# Side-chain swaps in a minibinder against a bacterial four-helix bundle protein

The target is a bacterial four-helix bundle protein.

Target sequence: MKNELSDRLLKLAVEIIIYLRTIKNSEESKIIKYQLIKSATSSGANYEEAQGAPSKTDFSNKVRIALKEMRESNYWLKVIKEAKIDNQPILEKLLNESEELKRILGKIASKTRKGS

Starting binder sequence: MARKPTFIDKLIEVFEKTQFEDLAKIVFDQVLKKHGGDPAKFSPIEQRLFNTDNPEIRRDLREQLAEFQRNQ

Predicted structure:
Amino acid sequence: MKNELSDRLLKLAVEIIIYLRTIKNSEESKIIKYQLIKSATSSGANYEEAQGAPSKTDFSNKVRIALKEMRESNYWLKVIKEAKIDNQPILEKLLNESEELKRILGKIASKTRKGS
Amino acid sequence: MARKPTFIDKLIEVFEKTQFEDLAKIVFDQVLKKHGGDPAKFSPIEQRLFNTDNPEIRRDLREQLAEFQRNQ
């Protein structure tokens, strides 16, 4: 079965949302949850918009936004780990997937910048 | 061609299953941007989000719409 990047981004965003519901709320964790949900969902939404872009420049811009949002998602997952907010095994899975999606988006952004 | 659920549509469905309040607000911001803050343009699933049964969330989304329109 073909695993399209858009589907992986959606799956990651959904898994993050479900995961974050398992984390106890505090003043700090509420902030992290909001920022992480926002960045993860925005990453996927921008990549989906890139698929309908009217030009190569618009495609590249949307992919770069998706990349920025995935970098931020990866960052907030690292904060959860480093601040010892949680250590469930699923956190490592999410860290690994976000890191891989960050690399994939980075490659696409690099290849489409100025027609590489 | 047959309409395929968008990324936003799928997130609304996730909100409906989870009732995660922050998700509603985050997704609704994208709905507002998509339609320029015009609720007459909301699709049926976007209308379900806007008219969610949770009264606190429903109130928050109405304020979010009003804020978006003021900043136009």

Nothing here has been measured: all structures and effects on binding are model predictions.

## 1. D22N

The starting binder is the first template, meaning the best design so far. D22N removes the charge from a helix 2 residue lying against target Y34. In terms of predicted binding, the swap is neither a gain nor a loss. N22 leaves Y34 and only grazes target I37, suggesting that the original contact contributes little. The template keeps D22.

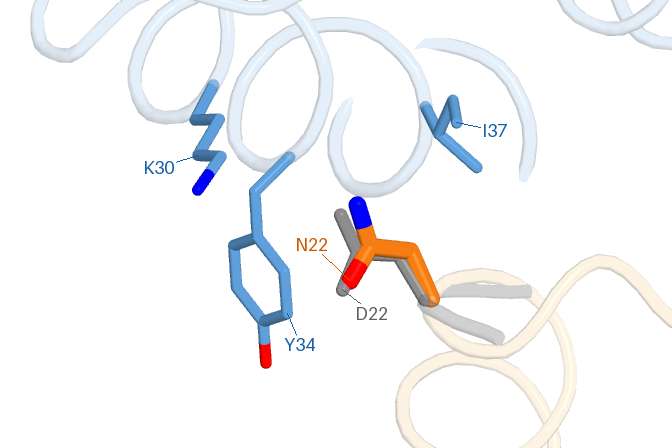
D22N with target K30, Y34 and I37, showing the old side chain in gray, the new one in orange and target residues in blue. Dashes in these pictures mark polar contacts in a single prediction; the text follows the consensus of the predictions, so the two can differ.

## 2. F7H

Binder F7, in helix 1, contacts target L9, L10, T41, G44, A45 and E48, with a backbone hydrogen bond to E48. F7H is evaluated for its effect on binding, and the computed call is favorable. H7 retains that bond and the packing with L10, G44 and A45, and adds a hydrogen bond to the T41 backbone. This polar contact may outweigh the reduced hydrophobic coverage. H7 enters the template.

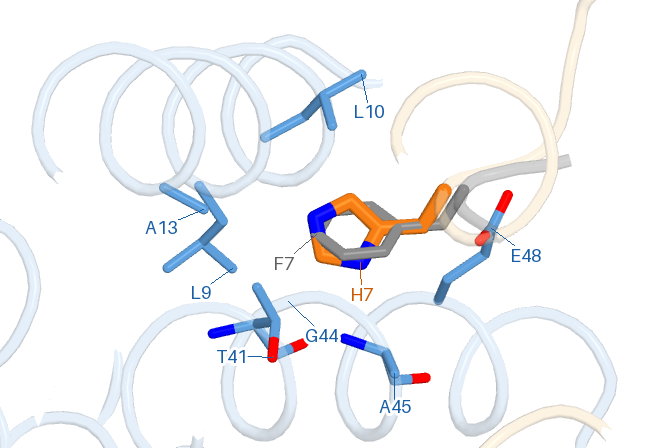
F7H with target L9, L10, A13, T41, G44, A45 and E48.

## 3. T18S

T18S removes a methyl group from a helix 1 residue resting on target R21. For this variant, modelled binding probably persists unchanged. S18 only brushes R21, so close packing here appears dispensable. The template retains T18.

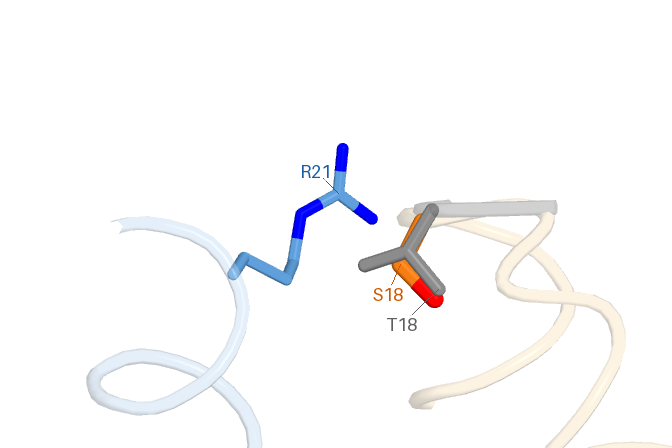
T18S beside target R21.

## 4. H7F/V14F/I26A/Q30L

In helix 1, H7 hydrogen-bonds to the target T41 backbone, and binder V14 meets target V14. In helix 2, I26 contacts target Y34, I37 and K38, while Q30 hydrogen-bonds to target T41. Our model suggests that H7F/V14F/I26A/Q30L greatly enhances recognition of the target.

F14 spans target V14, I17 and I18, and L30 covers target T41, S42 and A45. The small A26 keeps I37 and K38, binder K25 picks up Y34, and F7 recovers its original contacts. Broader nonpolar packing at positions 14 and 30 is a plausible cause, although no swap is isolated. All four are carried forward.

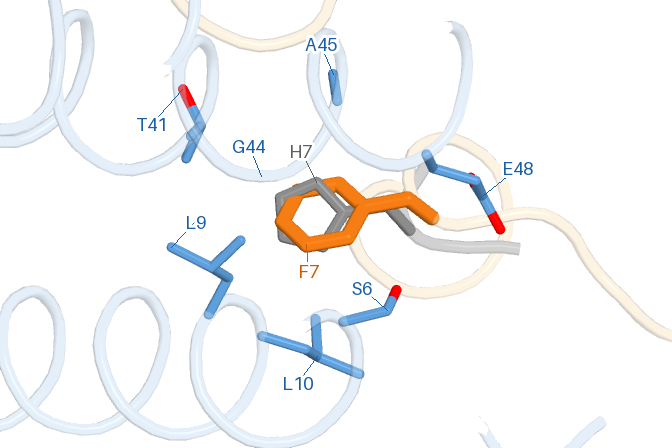
H7F with target S6, L9, L10, T41, G44, A45 and E48.

## 5. K4I/K10M/L11S/F20Y

Binder loop residue K4 grazes target M1. In helix 1, K10 and L11 both meet target L10, and L11 also reaches target T41. F20, in the following loop, lies on target I17 and R21. Adding K4I/K10M/L11S/F20Y is expected to make binding much weaker. The model finds no reliable placement, so new contacts are unknown. Losing the nonpolar L11 side chain is one possible cause. The template stands.

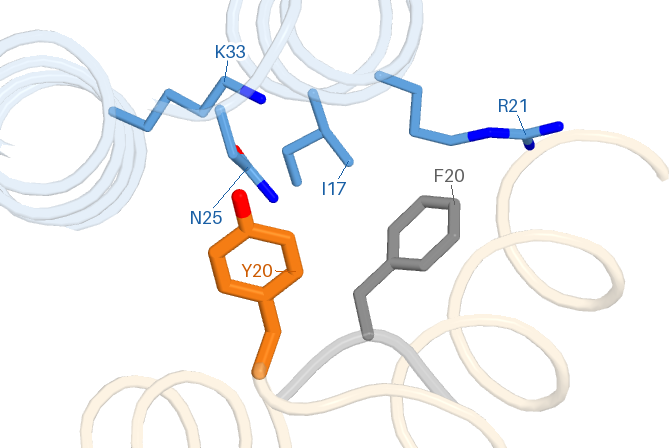
F20Y with target I17, R21, N25 and K33.

## 6. K4Y/L23K

Binder K4 has only a glancing contact with target M1, whereas L23, in helix 2, sits against target I17. In terms of predicted binding, K4Y/L23K is a large step backward from the template. No dependable complex emerges. A charge beside the hydrophobic I17 would plausibly be costly, though K4Y may contribute. Neither swap is kept.

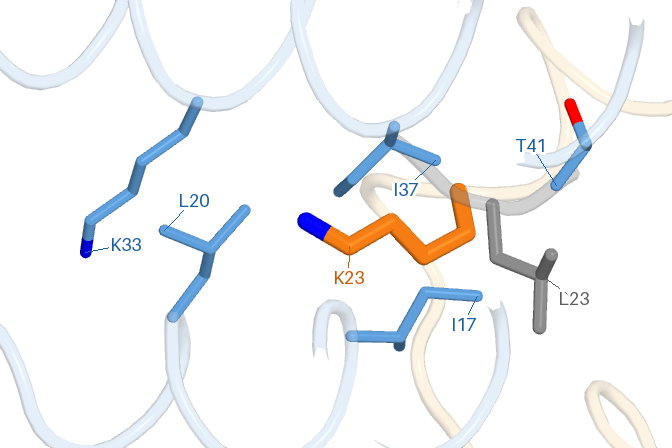
L23K, laid onto the template's pose, with target I17, L20, K33, I37 and T41.

## 7. K10Q/F14K/F20Y/K25M

Binder K10 touches target L10, F14 covers target V14, I17 and I18, F20 meets target I17 and R21, and K25 rests on target Y34. When K10Q/F14K/F20Y/K25M is evaluated for binding, the computed call is strongly unfavorable. The binder's position becomes uncertain. F14K is a likely contributor because it offers a charge to a nonpolar patch, but the effects cannot be separated. The template is unchanged.

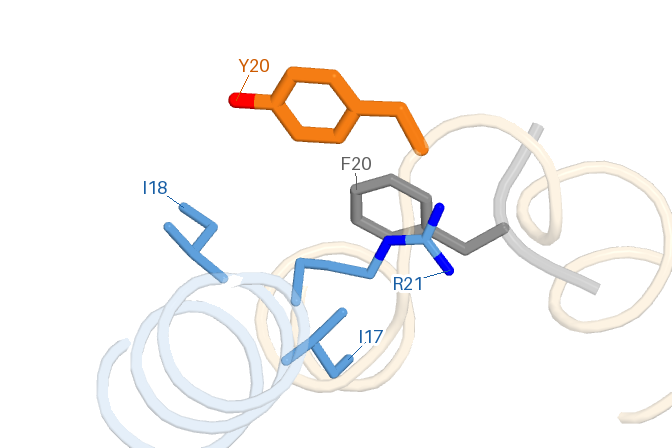
F20Y, laid onto the template's pose, with target I17, I18 and R21.

## 8. P5K/F14L/D22S/L30M

Binder loop residue P5 has no lasting target contact. F14 covers the patch around target I17, D22 meets target Y34, and L30 lies over target T41, S42 and A45. For the P5K/F14L/D22S/L30M variant, modelled binding probably deteriorates sharply. Without a trustworthy complex, contacts cannot explain why. Positions 14 and 30 both stay hydrophobic, so their shape may also matter. The variant is dropped.

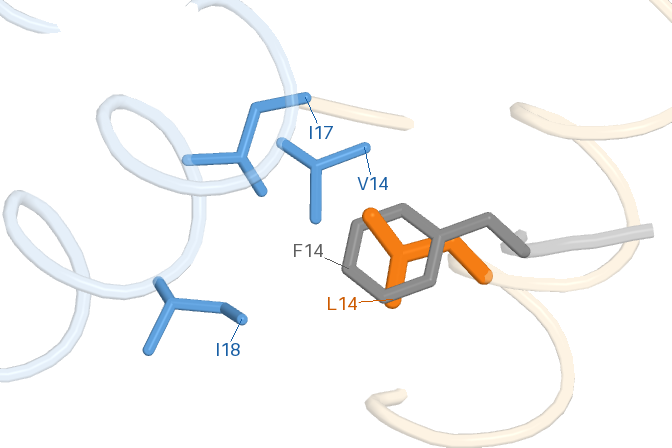
F14L with target V14, I17 and I18.

## 9. F7T/F20D

Binder F7 spreads across target L9, L10, T41, G44, A45 and E48, while F20 contacts target I17 and R21. Our model suggests that F7T/F20D enhances recognition of the target. T7 packs only against A45, but adds a hydrogen bond to E48 alongside the backbone one. D20 forms a salt bridge with R21. These polar pairings may more than repay the lost aromatic packing, though their separate shares are unknown. Both join the template.

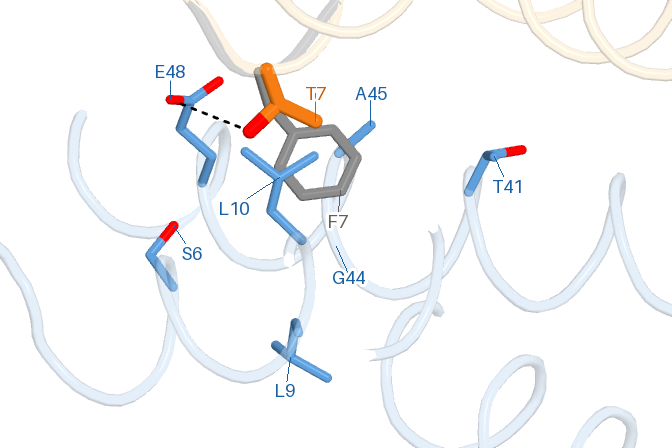
F7T with target S6, L9, L10, T41, G44, A45 and E48.

## 10. T7F/E16L/K25I/L30M

Binder T7 hydrogen-bonds to target E48, while E16, also in helix 1, makes no consistent contact. K25 meets target Y34, and L30 covers target T41, S42 and A45. Adding T7F/E16L/K25I/L30M should, by prediction, make binding much weaker.

F7 regains broad packing but lacks the extra bond to E48. I25 and M30 keep their predecessors' partners, L16 remains unengaged, and binder A26 loses target I37. These losses may contribute, but they do not clearly explain so large a decline. The template stays.

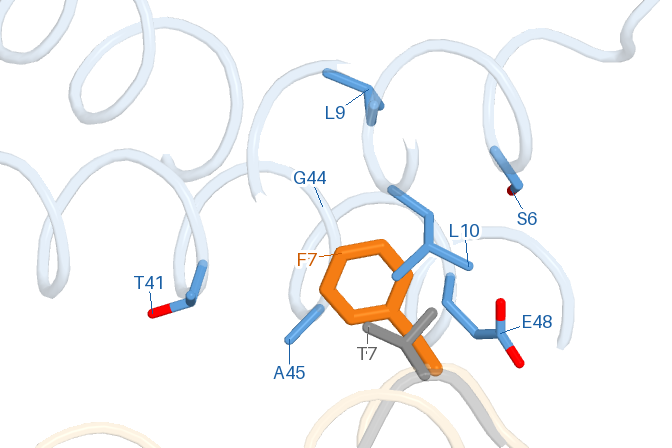
T7F with target S6, L9, L10, T41, G44, A45 and E48.

## 11. D20Q/D22E/L23F/D29N

Binder D20 pairs with target R21. Along helix 2, D22 meets target Y34, L23 contacts target I17, and D29 skims target K38. For predicted binding, D20Q/D22E/L23F/D29N is a major step backward. The model cannot settle on a bound arrangement. Glutamine cannot preserve the salt bridge, and F23 may fit poorly, so either could contribute. None of the swaps is retained.

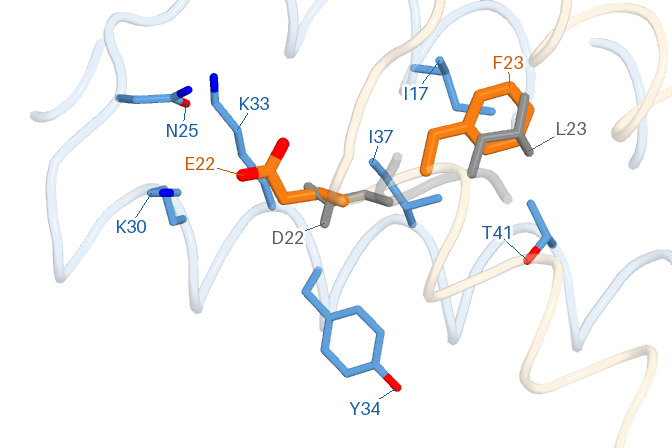
D22E and L23F with target I17, N25, K30, K33, Y34, I37 and T41.

## 12. L23F

L23F alone replaces the leucine facing target I17. The computed call on binding is strongly unfavorable. Again there is no reliable complex, so this swap could by itself account for the previous result. With the lysine-containing variant also faring badly, the site seems to need a nonpolar side chain of about leucine's size and shape. L23 stays.

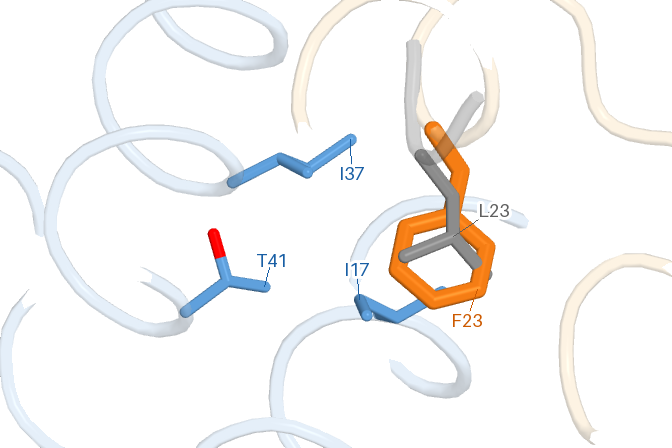
L23F with target I17, I37 and T41.

## 13. K10M

K10M removes the charge from a side chain lying along target L10. For this variant, modelled binding probably deteriorates. M10 still touches the same leucine, so the contacts do not explain the loss. The template keeps K10.

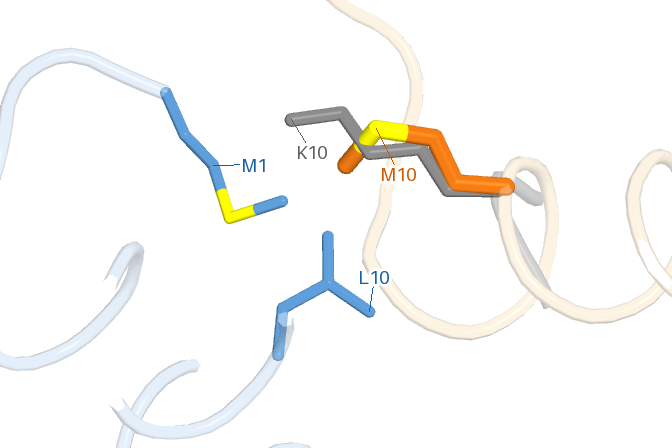
K10M with target M1 and L10.

## 14. A26S/D29P

Binder A26 nestles against target I37 and K38, and D29 just reaches K38. Our model suggests that A26S/D29P severely hinders recognition of the target. S26 keeps both partners and adds a hydrogen bond to the K38 backbone, but P29 makes no stable contact and binder L30 loses target T41. Proline may distort helix 2, although a cost from serine cannot be excluded. Both swaps are discarded.

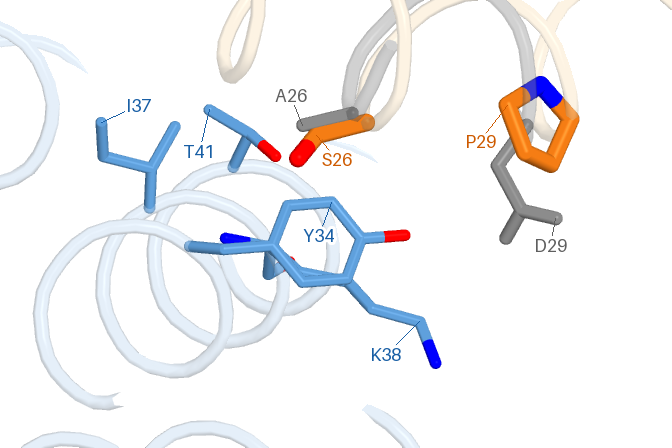
A26S and D29P with target Y34, I37, K38 and T41.

## 15. A26L

A26L enlarges the residue facing target I37 and K38. Adding it to the binder is expected to make binding far weaker. No convincing placement is found. Leucine may crowd a close approach between the helices; the starting design accommodates isoleucine here, but with a different shape and different neighbors. A26 remains.

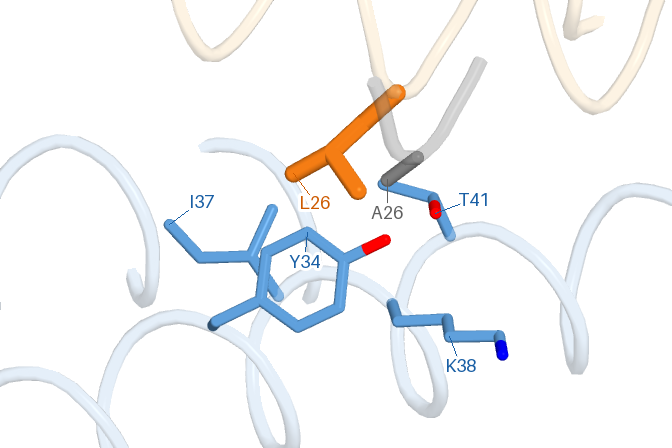
A26L with target Y34, I37, K38 and T41.

## 16. T7H

Binder T7 touches target A45 and hydrogen-bonds to target E48. In terms of predicted binding, T7H is an improvement over the template. H7 hydrogen-bonds to the side chain of target S6 and the backbones of target S6 and G44. It also lies against target L10, G44 and E48, keeping the backbone bond to E48. Histidine seems to combine ring packing with polar bonding, consistent with its earlier advantage over phenylalanine. H7 is carried forward.

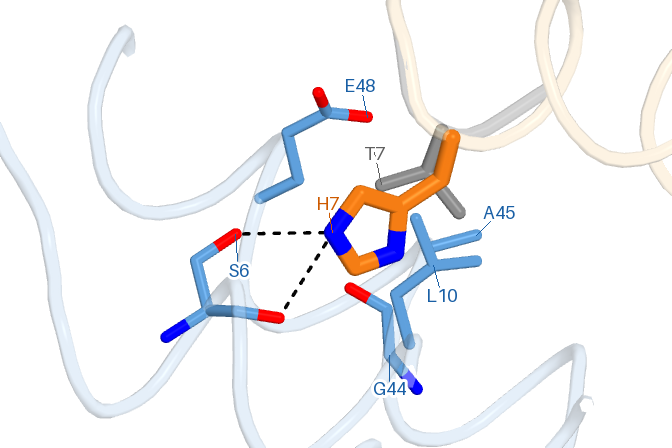
T7H with target S6, L10, G44, A45 and E48.

## 17. K4Y/T6K/D22I/L30Q

In the binder's opening loop, K4 now has no persistent contact and T6 grazes target E48. D22 meets target Y34, and L30 covers target T41, S42 and A45. For the K4Y/T6K/D22I/L30Q variant, modelled binding probably deteriorates greatly.

The binder shifts, with I22 contacting target K33, Y34 and I37, and H7 gaining A45. Y4 and K6 add no contacts. Q30 hydrogen-bonds to T41 but packs only against S42. Reduced nonpolar coverage there may be responsible, though the shift and the other swaps cloud this reading. The template is retained.

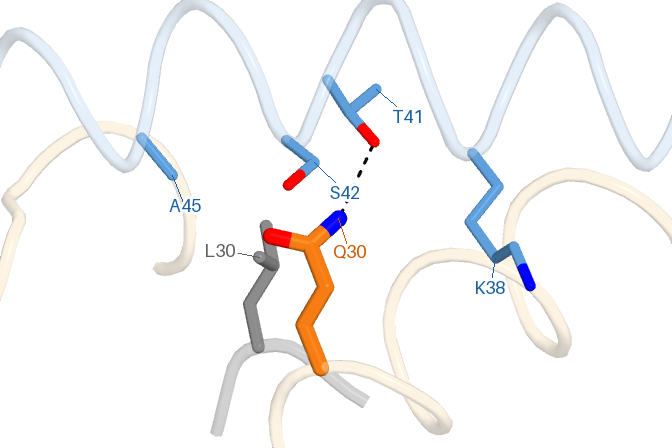
L30Q with target K38, T41, S42 and A45.

## 18. P5S

Binder loop residue P5 lightly touches target E48. Our model suggests that P5S does not appreciably affect recognition of the target. S5 makes the same marginal contact, which fits a peripheral role. The template keeps P5.

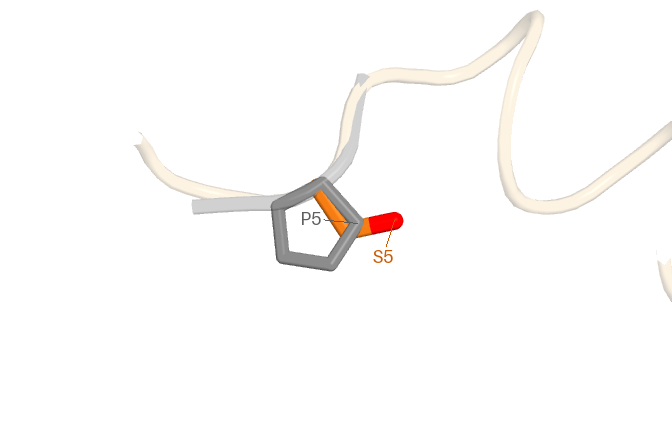
P5S, with no target residue near enough to be drawn.

## Final design and target preferences

The best design carries F7H/V14F/F20D/I26A/Q30L relative to the start. It is predicted to bind far better, and its interface is modelled with confidence.

Final binder sequence: MARKPTHIDKLIEFFEKTQDEDLAKAVFDLVLKKHGGDPAKFSPIEQRLFNTDNPEIRRDLREQLAEFQRNQ

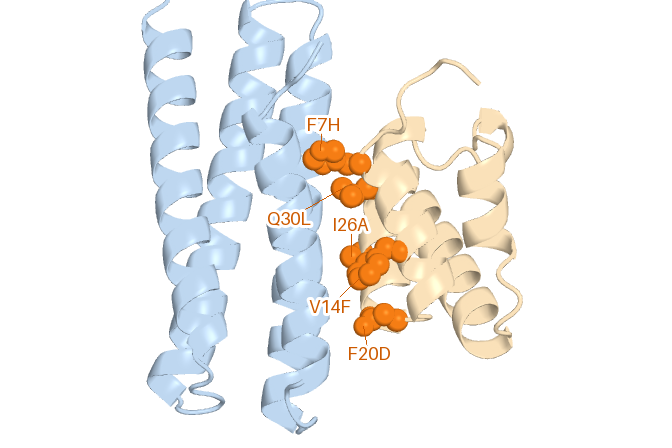
The final complex, with the target in pale blue, the binder in pale orange and side chains that differ from the start as orange spheres.

The predictions favor a nonpolar center flanked by polar anchors. In the center, binder L11 meets target L10 and T41, F14 covers target V14, I17 and I18, and L23 sits on target I17. A small A26 fits against target I37 and K38, and L30 covers target T41, S42 and A45. The anchors are a hydrogen-bonding histidine at binder position 7, near target S6, G44 and E48, and an acidic residue at position 20, opposite target R21. Single swaps support binder H7, K10, L23 and A26, whereas the evidence for L11, F14, D20 and L30 comes only from combined swaps.

The predictions disfavor phenylalanine at binder position 23, leucine at 26 and methionine at 10. Less directly, they argue against charged or polar residues in the nonpolar center and against proline within helix 2.